# Exploring the interface of a minibinder for Endonuclease III

The starting design was a 67-residue helical minibinder modelled against Endonuclease III, a DNA repair enzyme, from the Terrabacteria group.

Target sequence: MPAVPQETVRAVMDTLAATYHGRGSVELGDPYQVLVATVISQRTREEQTTAVSARVFARYPDAAALAQAGEQELYDLLNGSEYREAKAPRLIAMATLLVEKYGGQVPDDLEALLSLPGVGRKTANCVLIYAFNKASICVDTHCHRIANRLGWVTTRTPDQTEKALEKIMPRDLWAGSNRLFLQHGRAICLPSTPICSRCPVRQWCVYGQDSATRKR

Starting binder sequence: DDDDDDNDLERMYMILILLILQKFVREMKAKGFTDEEIERRFKEAHPEYAYFLKSSSLSYYIRLFSQ

A model of the two together, with the target as the first chain:
């Protein structure tokens, strides 16, 4: 099949940005809070993560403060989080490294983030995307499903979709793309039965056009 | 690390929105706004986050964070 035209990719992404209220994720928080909340979230439900993180931020508003935390005091503040015996010393070690090596600032570099205790690739990607709005294509199940339905790719795994989209999407559209696919996949382009009749990009969608001709 | 496997972009987006909402609710309650007024103002200020949460979830979290 012929490759999707770049102007079609741009029209789709511009339409998604308009539908889901803009591009990027610039209001999601300072990088310190994103990083700490991501660590607290491990093995912990969203509501508990939110409550615990808010208490931690109130007491330790930046890396310099957290680096000076008493382990027992932090352990007590982490009440409600699973695995807090491990998380308390890990958070202090992470904050200490931020102060000692990065001037108390969370780095926007993948390798620097991976050097921090408790920070793996998924955590690092969350920080890069949500705290720094980094220009990267991170393909989750929503993006994978939607890219295949649009007809932009014919792939079986998210990793294959990521490589294919890097060749297809103009680089200026990479930042914030995961949020747009997230919101579209939760609202319209659902896993089981997509709501193609309400889809703002249906005119450019292989699945959406085919489903219209089949429904009657 | 198996702890890193729990983190994904959708889950973290939800957590970060909830942190933003919690701060918003605290500030609005300090000004004396009702839960209904807070919901309306959040939809105006952050339509993308309100859209993501959907109305029933937004109302639930506002009530939770007001307590």
């Amino acid at each position: 099949m012929p490759a999707v035209p770049q102007e079609t990719v741009r029209a789709v992404m511009d339409t998604l940005a308009a539908t889901y209220h803009g591009r990027g994720s610039v209001e999601l928080g300072d990088p310190y809070q994103v990083l700490v909340a991501t660590v607290i979230s491990q093995r912990t439900r969203e509501e508990q993560t939110t409550a615990v993180s808010a208490r931690v931020f109130a007491r330790y508003p930046d890396a310099a403060a957290l680096a000076q935390a008493g382990e027992q005091e932090l352990y007590d503040l982490l009440n409600g989080s699973e695995y807090r015996e491990a998380k308390a010393p890990r958070l202090i070690a992470m904050a200490t490294l931020l102060v000692e090596k990065y001037g108390g600032q969370v780095p926007d570099d993948l390798e620097a983030l991976l050097s921090l205790p408790g920070v793996g690739r998924k955590t690092a990607n969350c920080v890069l995307i949500y705290a720094f709005n980094k220009a990267s294509i991170c393909v989750d199940t929503h993006c994978h499903r939607i890219a295949n339905r649009l007809g932009w790719v014919t792939t079986r795994t998210p990793d294959q979709t990521e490589k294919a989209l890097e060749k297809i999407m103009p680089r200026d559209l990479w930042a914030g793309s995961n949020r747009l696919f997230l919101q579209h996949g939760r609202a319209i382009c659902l896993p089981s039965t997509p709501i193609c009749s309400r889809c703002p990009v249906r005119q450019w969608c292989v699945y959406g056009q085919d489903s219209a001709t089949r429904k009657r | 690390d198996d702890d890193d496997d729990d983190n994904d972009l959708e889950r973290m987006y939800m957590i970060l929105i909830l942190l933003i909402l919690q701060k918003f609710v605290r500030e609005m309650k300090a000004k004396g706004f009702t839960d209904e007024e807070i919901e309306r103002r959040f939809k105006e200020a952050h339509p993308e986050y309100a859209y993501f949460l959907k109305s029933s979830s937004l109302s639930y979290y506002i009530r939770l964070f007001s307590q």

Binder helix 1 supplied most of the interface. Its L9, M12, Y13 and L16 gathered around target Y130, while I15, L18 and L19 followed the target helix spanning E46 to F57. The binder's acidic N-terminal loop reached target R43 and K122, helix 3 lay near target H21 and Q183, and helix 4 met target E47.

All structures and effects described here come from computational prediction, not measurement. Each candidate was made from, and compared with, the best design so far, called the reference. Substitutions always refer to the binder.

## 1. D2S, D8K, L18V

These substitutions were predicted to be tolerated, leaving the reference unchanged. Binder D8 had only grazed target C126, whereas lysine lay against target K122, T123 and C126. Valine preserved the contact with target T50. The added contacts brought no net benefit.

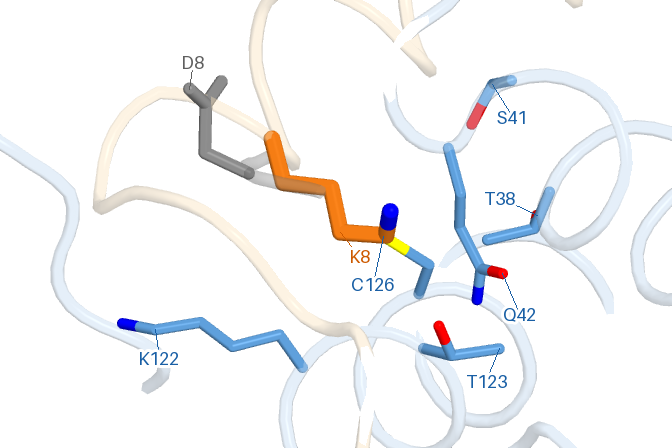
D8K near target K122, T123 and C126, with the old side chain gray, the new one orange and target residues blue. Dashes in these pictures mark polar contacts in a single prediction; the text goes by what most predictions agree on, which may be fewer bonds.

## 2. D6Y, E10W, M12Q

This candidate was a poorer predicted binder. Tyrosine lost the hydrogen bond to the backbone of target R43, and tryptophan gave up polar links to target H142 and R186. Glutamine gained hydrogen bonds to target T38 and S41 but left Y130. Any of these losses could have mattered.

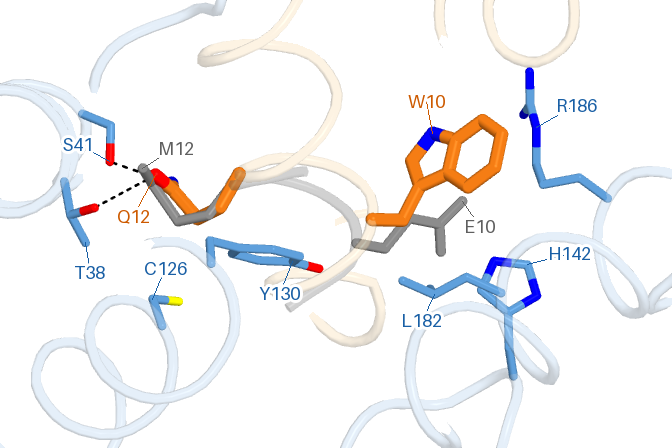
M12Q and E10W with target T38, S41, Y130, H142 and R186.

## 3. D4L, Y13K, I15H

The combination was predicted to impair binding severely. Binder Y13 had nestled among target L28, Y130, R179 and L182. Lysine rested only on target Y130 and brought a positive charge near R179, a plausible penalty. Leucine lost hydrogen bonds around target T123, while histidine exchanged target E46 for A37, T50 and S53.

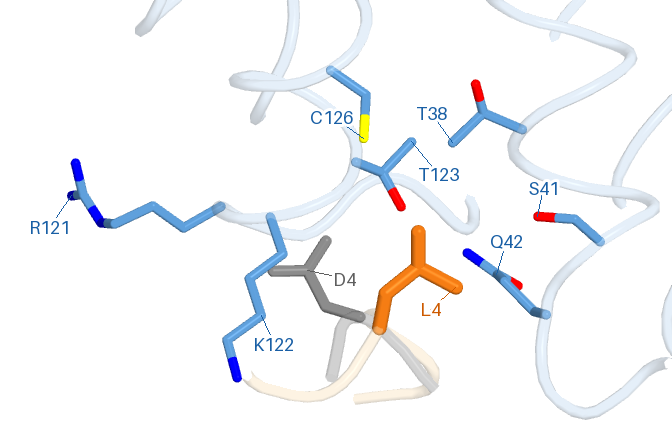
D4L beside target Q42, R121, K122 and T123.

## 4. E10R, I15T, L18S

This candidate underperformed greatly in silico. It could not be placed reliably on the target, so no new contacts explain the result. Charge reversal near target R186, or smaller polar side chains facing target T49 and T50, may have contributed.

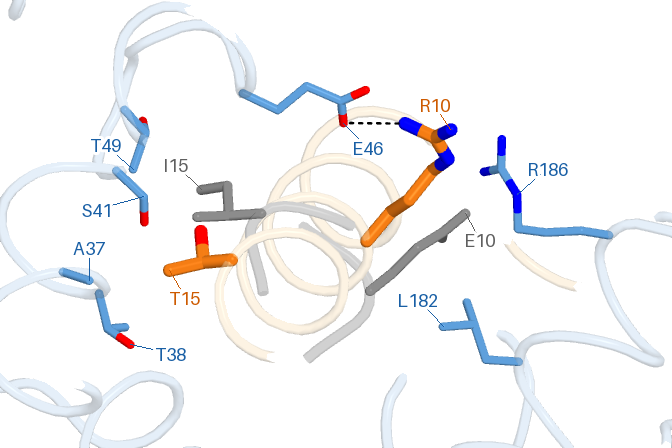
E10R and I15T with target E46, T49, L182 and R186.

## 5. D2P, Y13W, L18I

Together these were predicted to be highly damaging. Proline remained peripheral, and isoleucine still met target T50. Tryptophan retained target Y130 and R179 but lost L28 and L182, suggesting that shape mattered at binder position 13 as well as aromatic character.

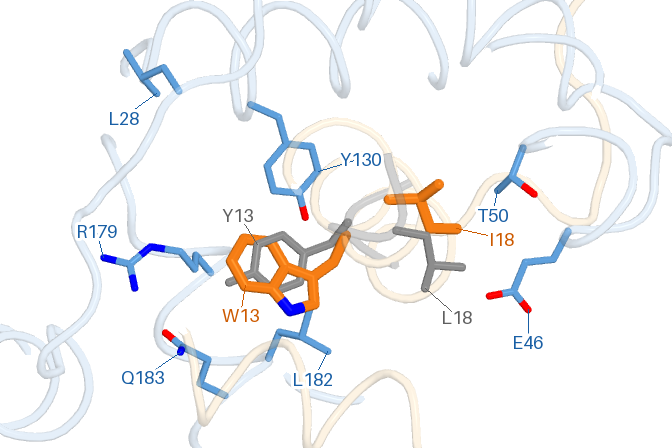
Y13W and L18I among target L28, T50, Y130, R179 and L182.

## 6. D4Q, Y13I, Y60E

The result was a much poorer predicted binder. Isoleucine only skimmed the site that tyrosine had filled. Binder position 4 disengaged, position 60 lost its hydrogen bond to target E47, and the whole binder shifted. A short, branched residue probably could not span target L28 to L182.

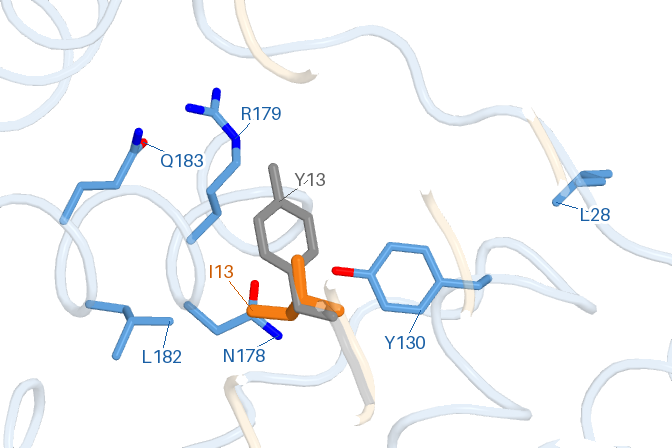
Y13I with target L28, Y130, N178 and L182.

## 7. E10V, L16S, H46R

This set was computed to be strongly unfavorable. Valine kept only target L182, and serine surrendered leucine's hydrophobic contacts with target L28 and V34, scarcely reaching Y130. Arginine formed a salt bridge with target E27, which apparently could not compensate.

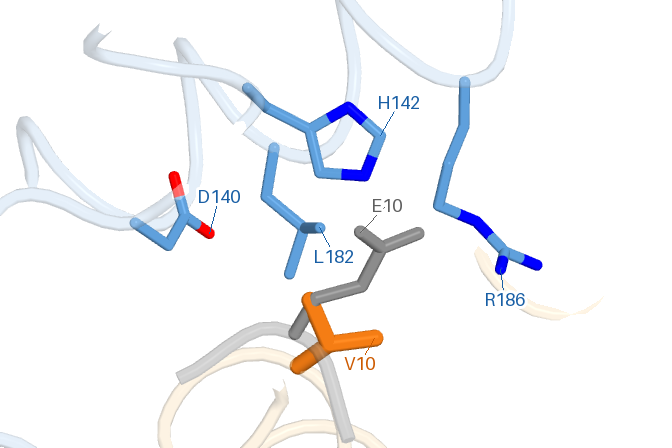
E10V near target H142, L182 and R186.

## 8. D3T, E10F, L64R

Predicted binding was essentially unchanged, and the reference stayed. Phenylalanine lost glutamate's polar links but still covered target L182 and R186, so those links appeared dispensable in this setting. Threonine gave up salt bridges to target R43 and R90, while arginine made one with target E47. Gains and losses may have cancelled.

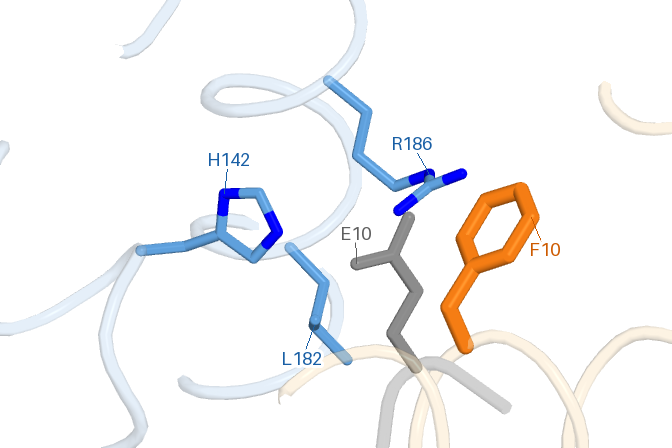
E10F beside target H142, L182 and R186.

## 9. R11H, M14L, Y51M

These substitutions were predicted to improve binding, and all entered the new reference. Histidine preserved arginine's hydrogen bonds to the backbone of target S41 and T44, replaced the E46 salt bridge with a hydrogen bond, and leaned against target R45 and E46. Leucine firmed up a marginal contact with target E46, and methionine reached target H21 as well as Y20. Closer packing may explain the gain, though no substitution was tested alone.

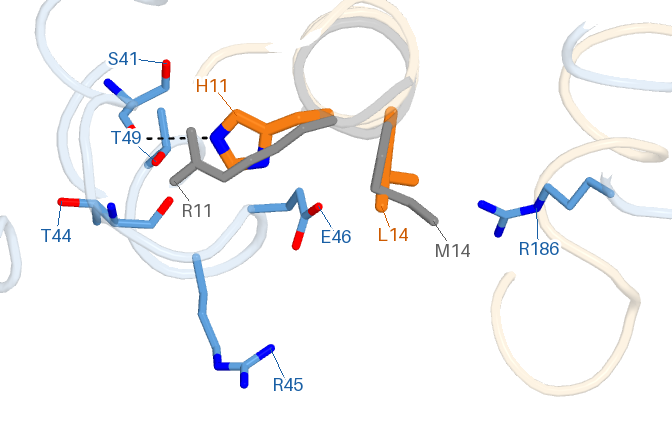
R11H and M14L with target S41, T44, R45 and E46.

## 10. D5L, N7L, M12I

This combination was computed to be neutral and was not carried forward. Binder position 7 traded hydrogen bonds for packing against target T38, K122 and T123, while position 5 loosened its hold on K122. Isoleucine retained target T38, C126 and Y130, suggesting that another hydrophobic residue could stand in for methionine.

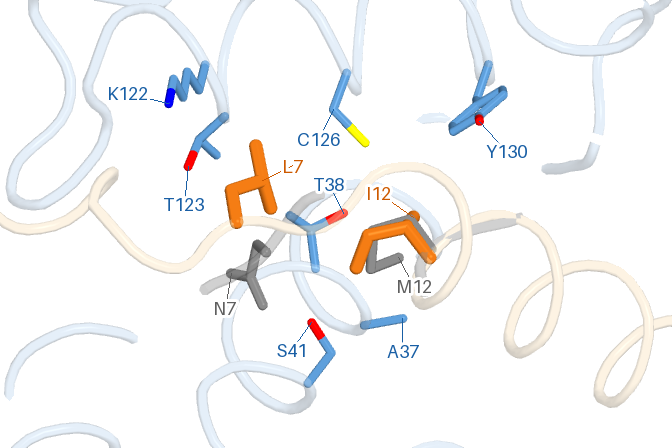
N7L and M12I among target T38, K122, C126 and Y130.

## 11. D6Y, H11L, M51S

The candidate underperformed the reference in silico. Leucine's side chain cannot form hydrogen bonds, and histidine's links to target S41, T44 and E46 disappeared. Tyrosine lost target R43, and serine lost target Y20. With contacts thinning at every substituted site, the cause remained open.

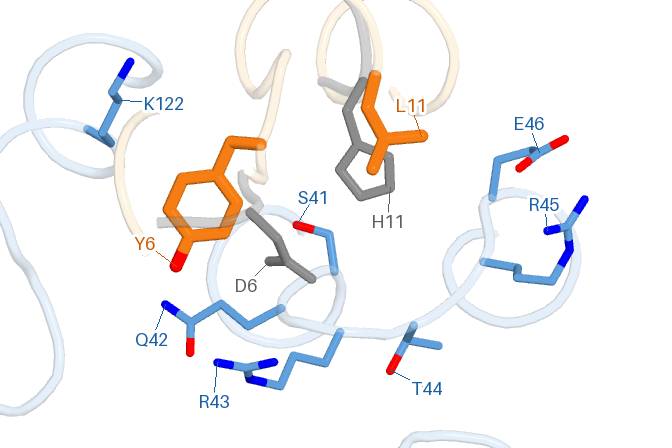
H11L and D6Y near target S41, R43, T44 and E46.

## 12. D4T, D8E, F52Y

This candidate was a better predicted binder and became the reference. Glutamate, one carbon longer than the weakly engaged aspartate, hydrogen-bonded to target S41 and lay against K122 and C126. Tyrosine kept phenylalanine's contacts with target Q183 and R186, and threonine made no lasting contact. The extra reach at binder position 8 offered a plausible but unproven explanation.

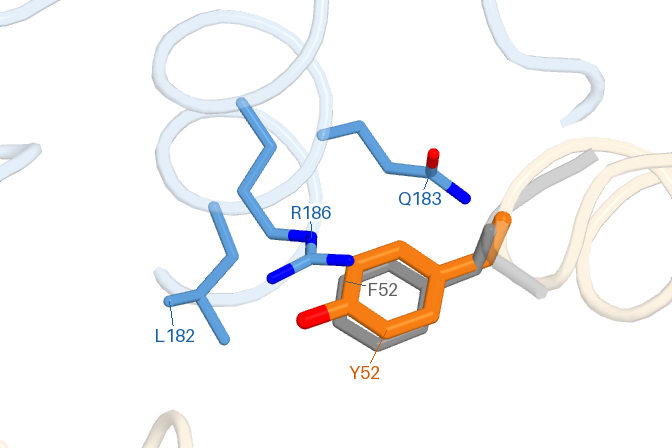
F52Y beside target L182, Q183 and R186.

## 13. T4D, D6P, L9Y

These changes were computed to be unfavorable. Binder position 4 stayed free, while proline lost the contacts that D6 had by then made with target T141 and P158. Tyrosine touched more of the target than leucine had, including N125, but binder Y13 and L16 both lost target L28. The larger ring may have disturbed the seating of helix 1.

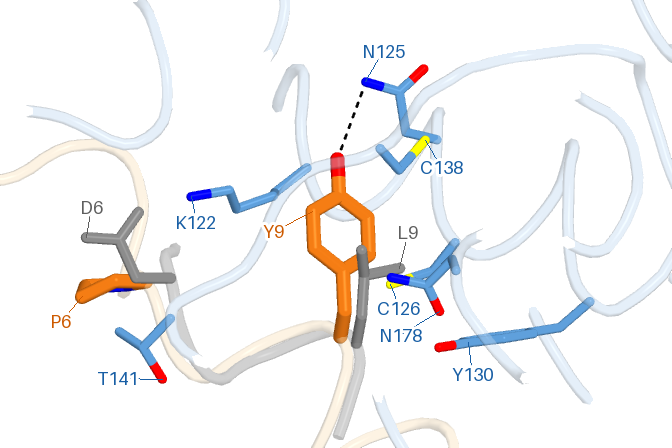
L9Y and D6P with target N125, C126, Y130, C138 and T141.

## 14. L9E, L19M, Y60T

The set was predicted to impair binding. Glutamate kept the backbone hydrogen bond to target Y130 but lost leucine's packing against C126 and Y130, consistent with a charge suiting this nonpolar patch poorly. Methionine exchanged target S53 for A37, and threonine dropped a faint contact with target E47.

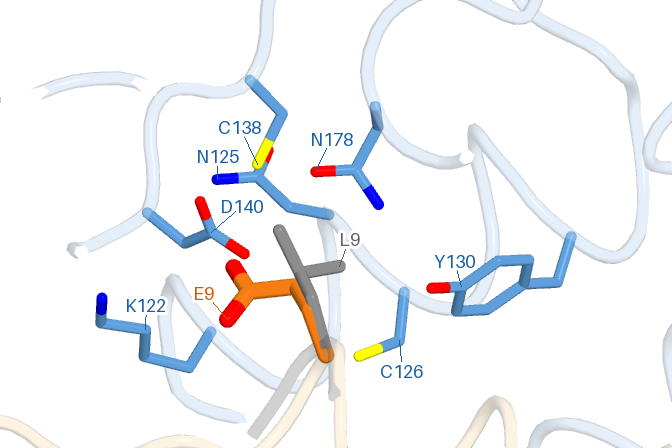
L9E among target C126, Y130, C138 and D140.

## 15. D5S, D6P, H11R

This was a poorer predicted binder than the reference. Arginine restored the salt bridge with target E46 but lacked histidine's close fit against S41, R45 and E46, in keeping with candidate 9. However, serine also withdrew from target K122, and proline lost target P158 while keeping T141.

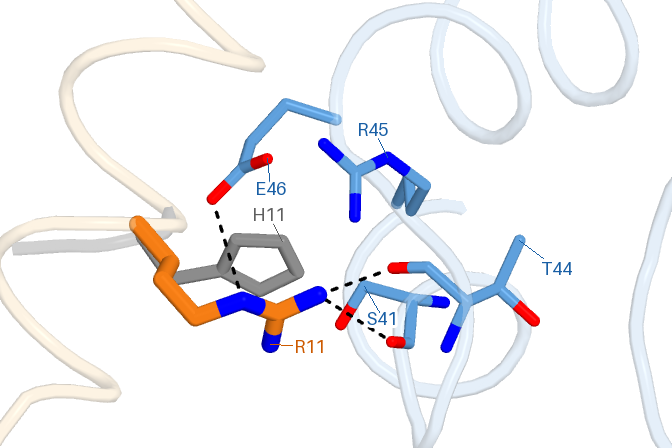
H11R with target S41, T44, R45 and E46.

## 16. D6Y, L9I, E48H

These substitutions were predicted to be damaging. Tyrosine left target T141 and P158, isoleucine exchanged target C126 for D140, and histidine no longer rested on target H21. Even moving leucine's branch point may have mattered, although the other losses could equally account for the result.

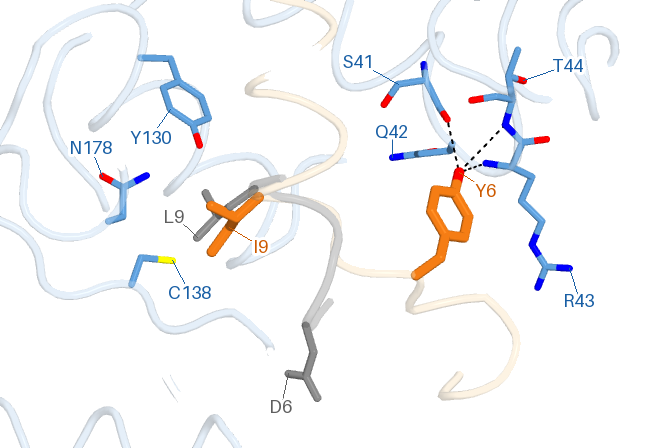
L9I and D6Y with target R43, Y130 and C138.

## 17. E10S, I15Y, Y49F

The candidate underperformed by a wide margin in silico. Serine lost the hydrogen bond to target H142, and phenylalanine left target L28. Tyrosine at binder position 15 spread onto target A37, T50 and S53, while binder L18 and L19 both lost T50. The bulky ring may have displaced its neighbors.

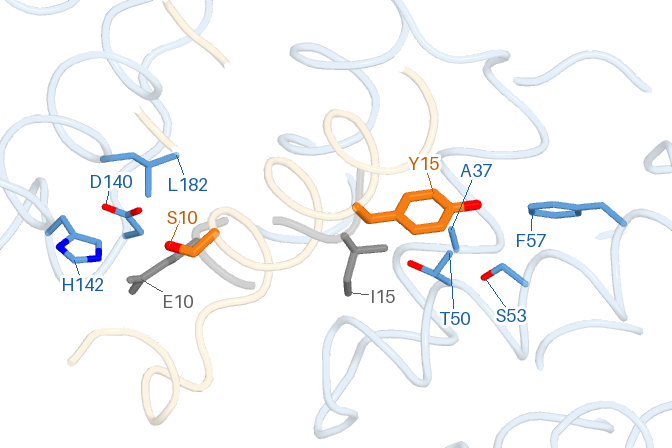
I15Y and E10S with target A37, T50, S53, H142 and L182.

## The final design

Candidate 12 was the best overall and outperformed the starting design in silico, with a confidently predicted interface. It carried D4T, D8E, R11H, M14L, Y51M and F52Y.

Final binder sequence: DDDTDDNELEHMYLILILLILQKFVREMKAKGFTDEEIERRFKEAHPEYAMYLKSSSLSYYIRLFSQ

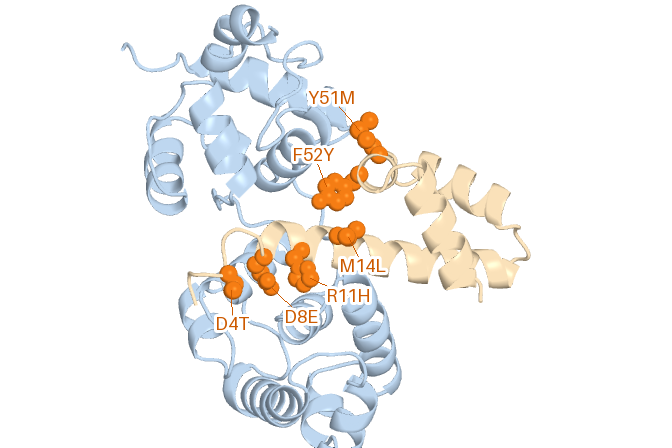
The whole final complex, with the target pale blue, the binder pale orange and side chains that differ from the start as orange spheres.

## What this target wants from a binder

Because substitutions came in groups, preferences at single positions are inferences. The predictions favor a closely fitted hydrophobic face on binder helix 1: leucine at 9 and 16, methionine or isoleucine at 12, and tyrosine at 13 around target Y130, with isoleucine at 15 against target E46 and T49.

Beside that face, they favor binder E8 reaching target S41, binder H11 combining hydrogen bonds with packing, and binder L14 against target E46. Position 10 appears to accept glutamate or phenylalanine against target L182. Farther along, binder M51 and Y52 suit the surfaces at target Y20/H21 and Q183/R186. Binder D6 is worth keeping, since every candidate replacing it fared worse, whereas position 4 needs no target contact.

The predictions weigh most heavily against replacing binder Y13 or I15, which always accompanied a large decline. They also discourage charge, extra bulk or altered branching at position 9, arginine or small residues at 10, leucine or arginine in place of H11, and serine at 16. Overall, they favor preserving the fit of helix 1 over simply adding contacts.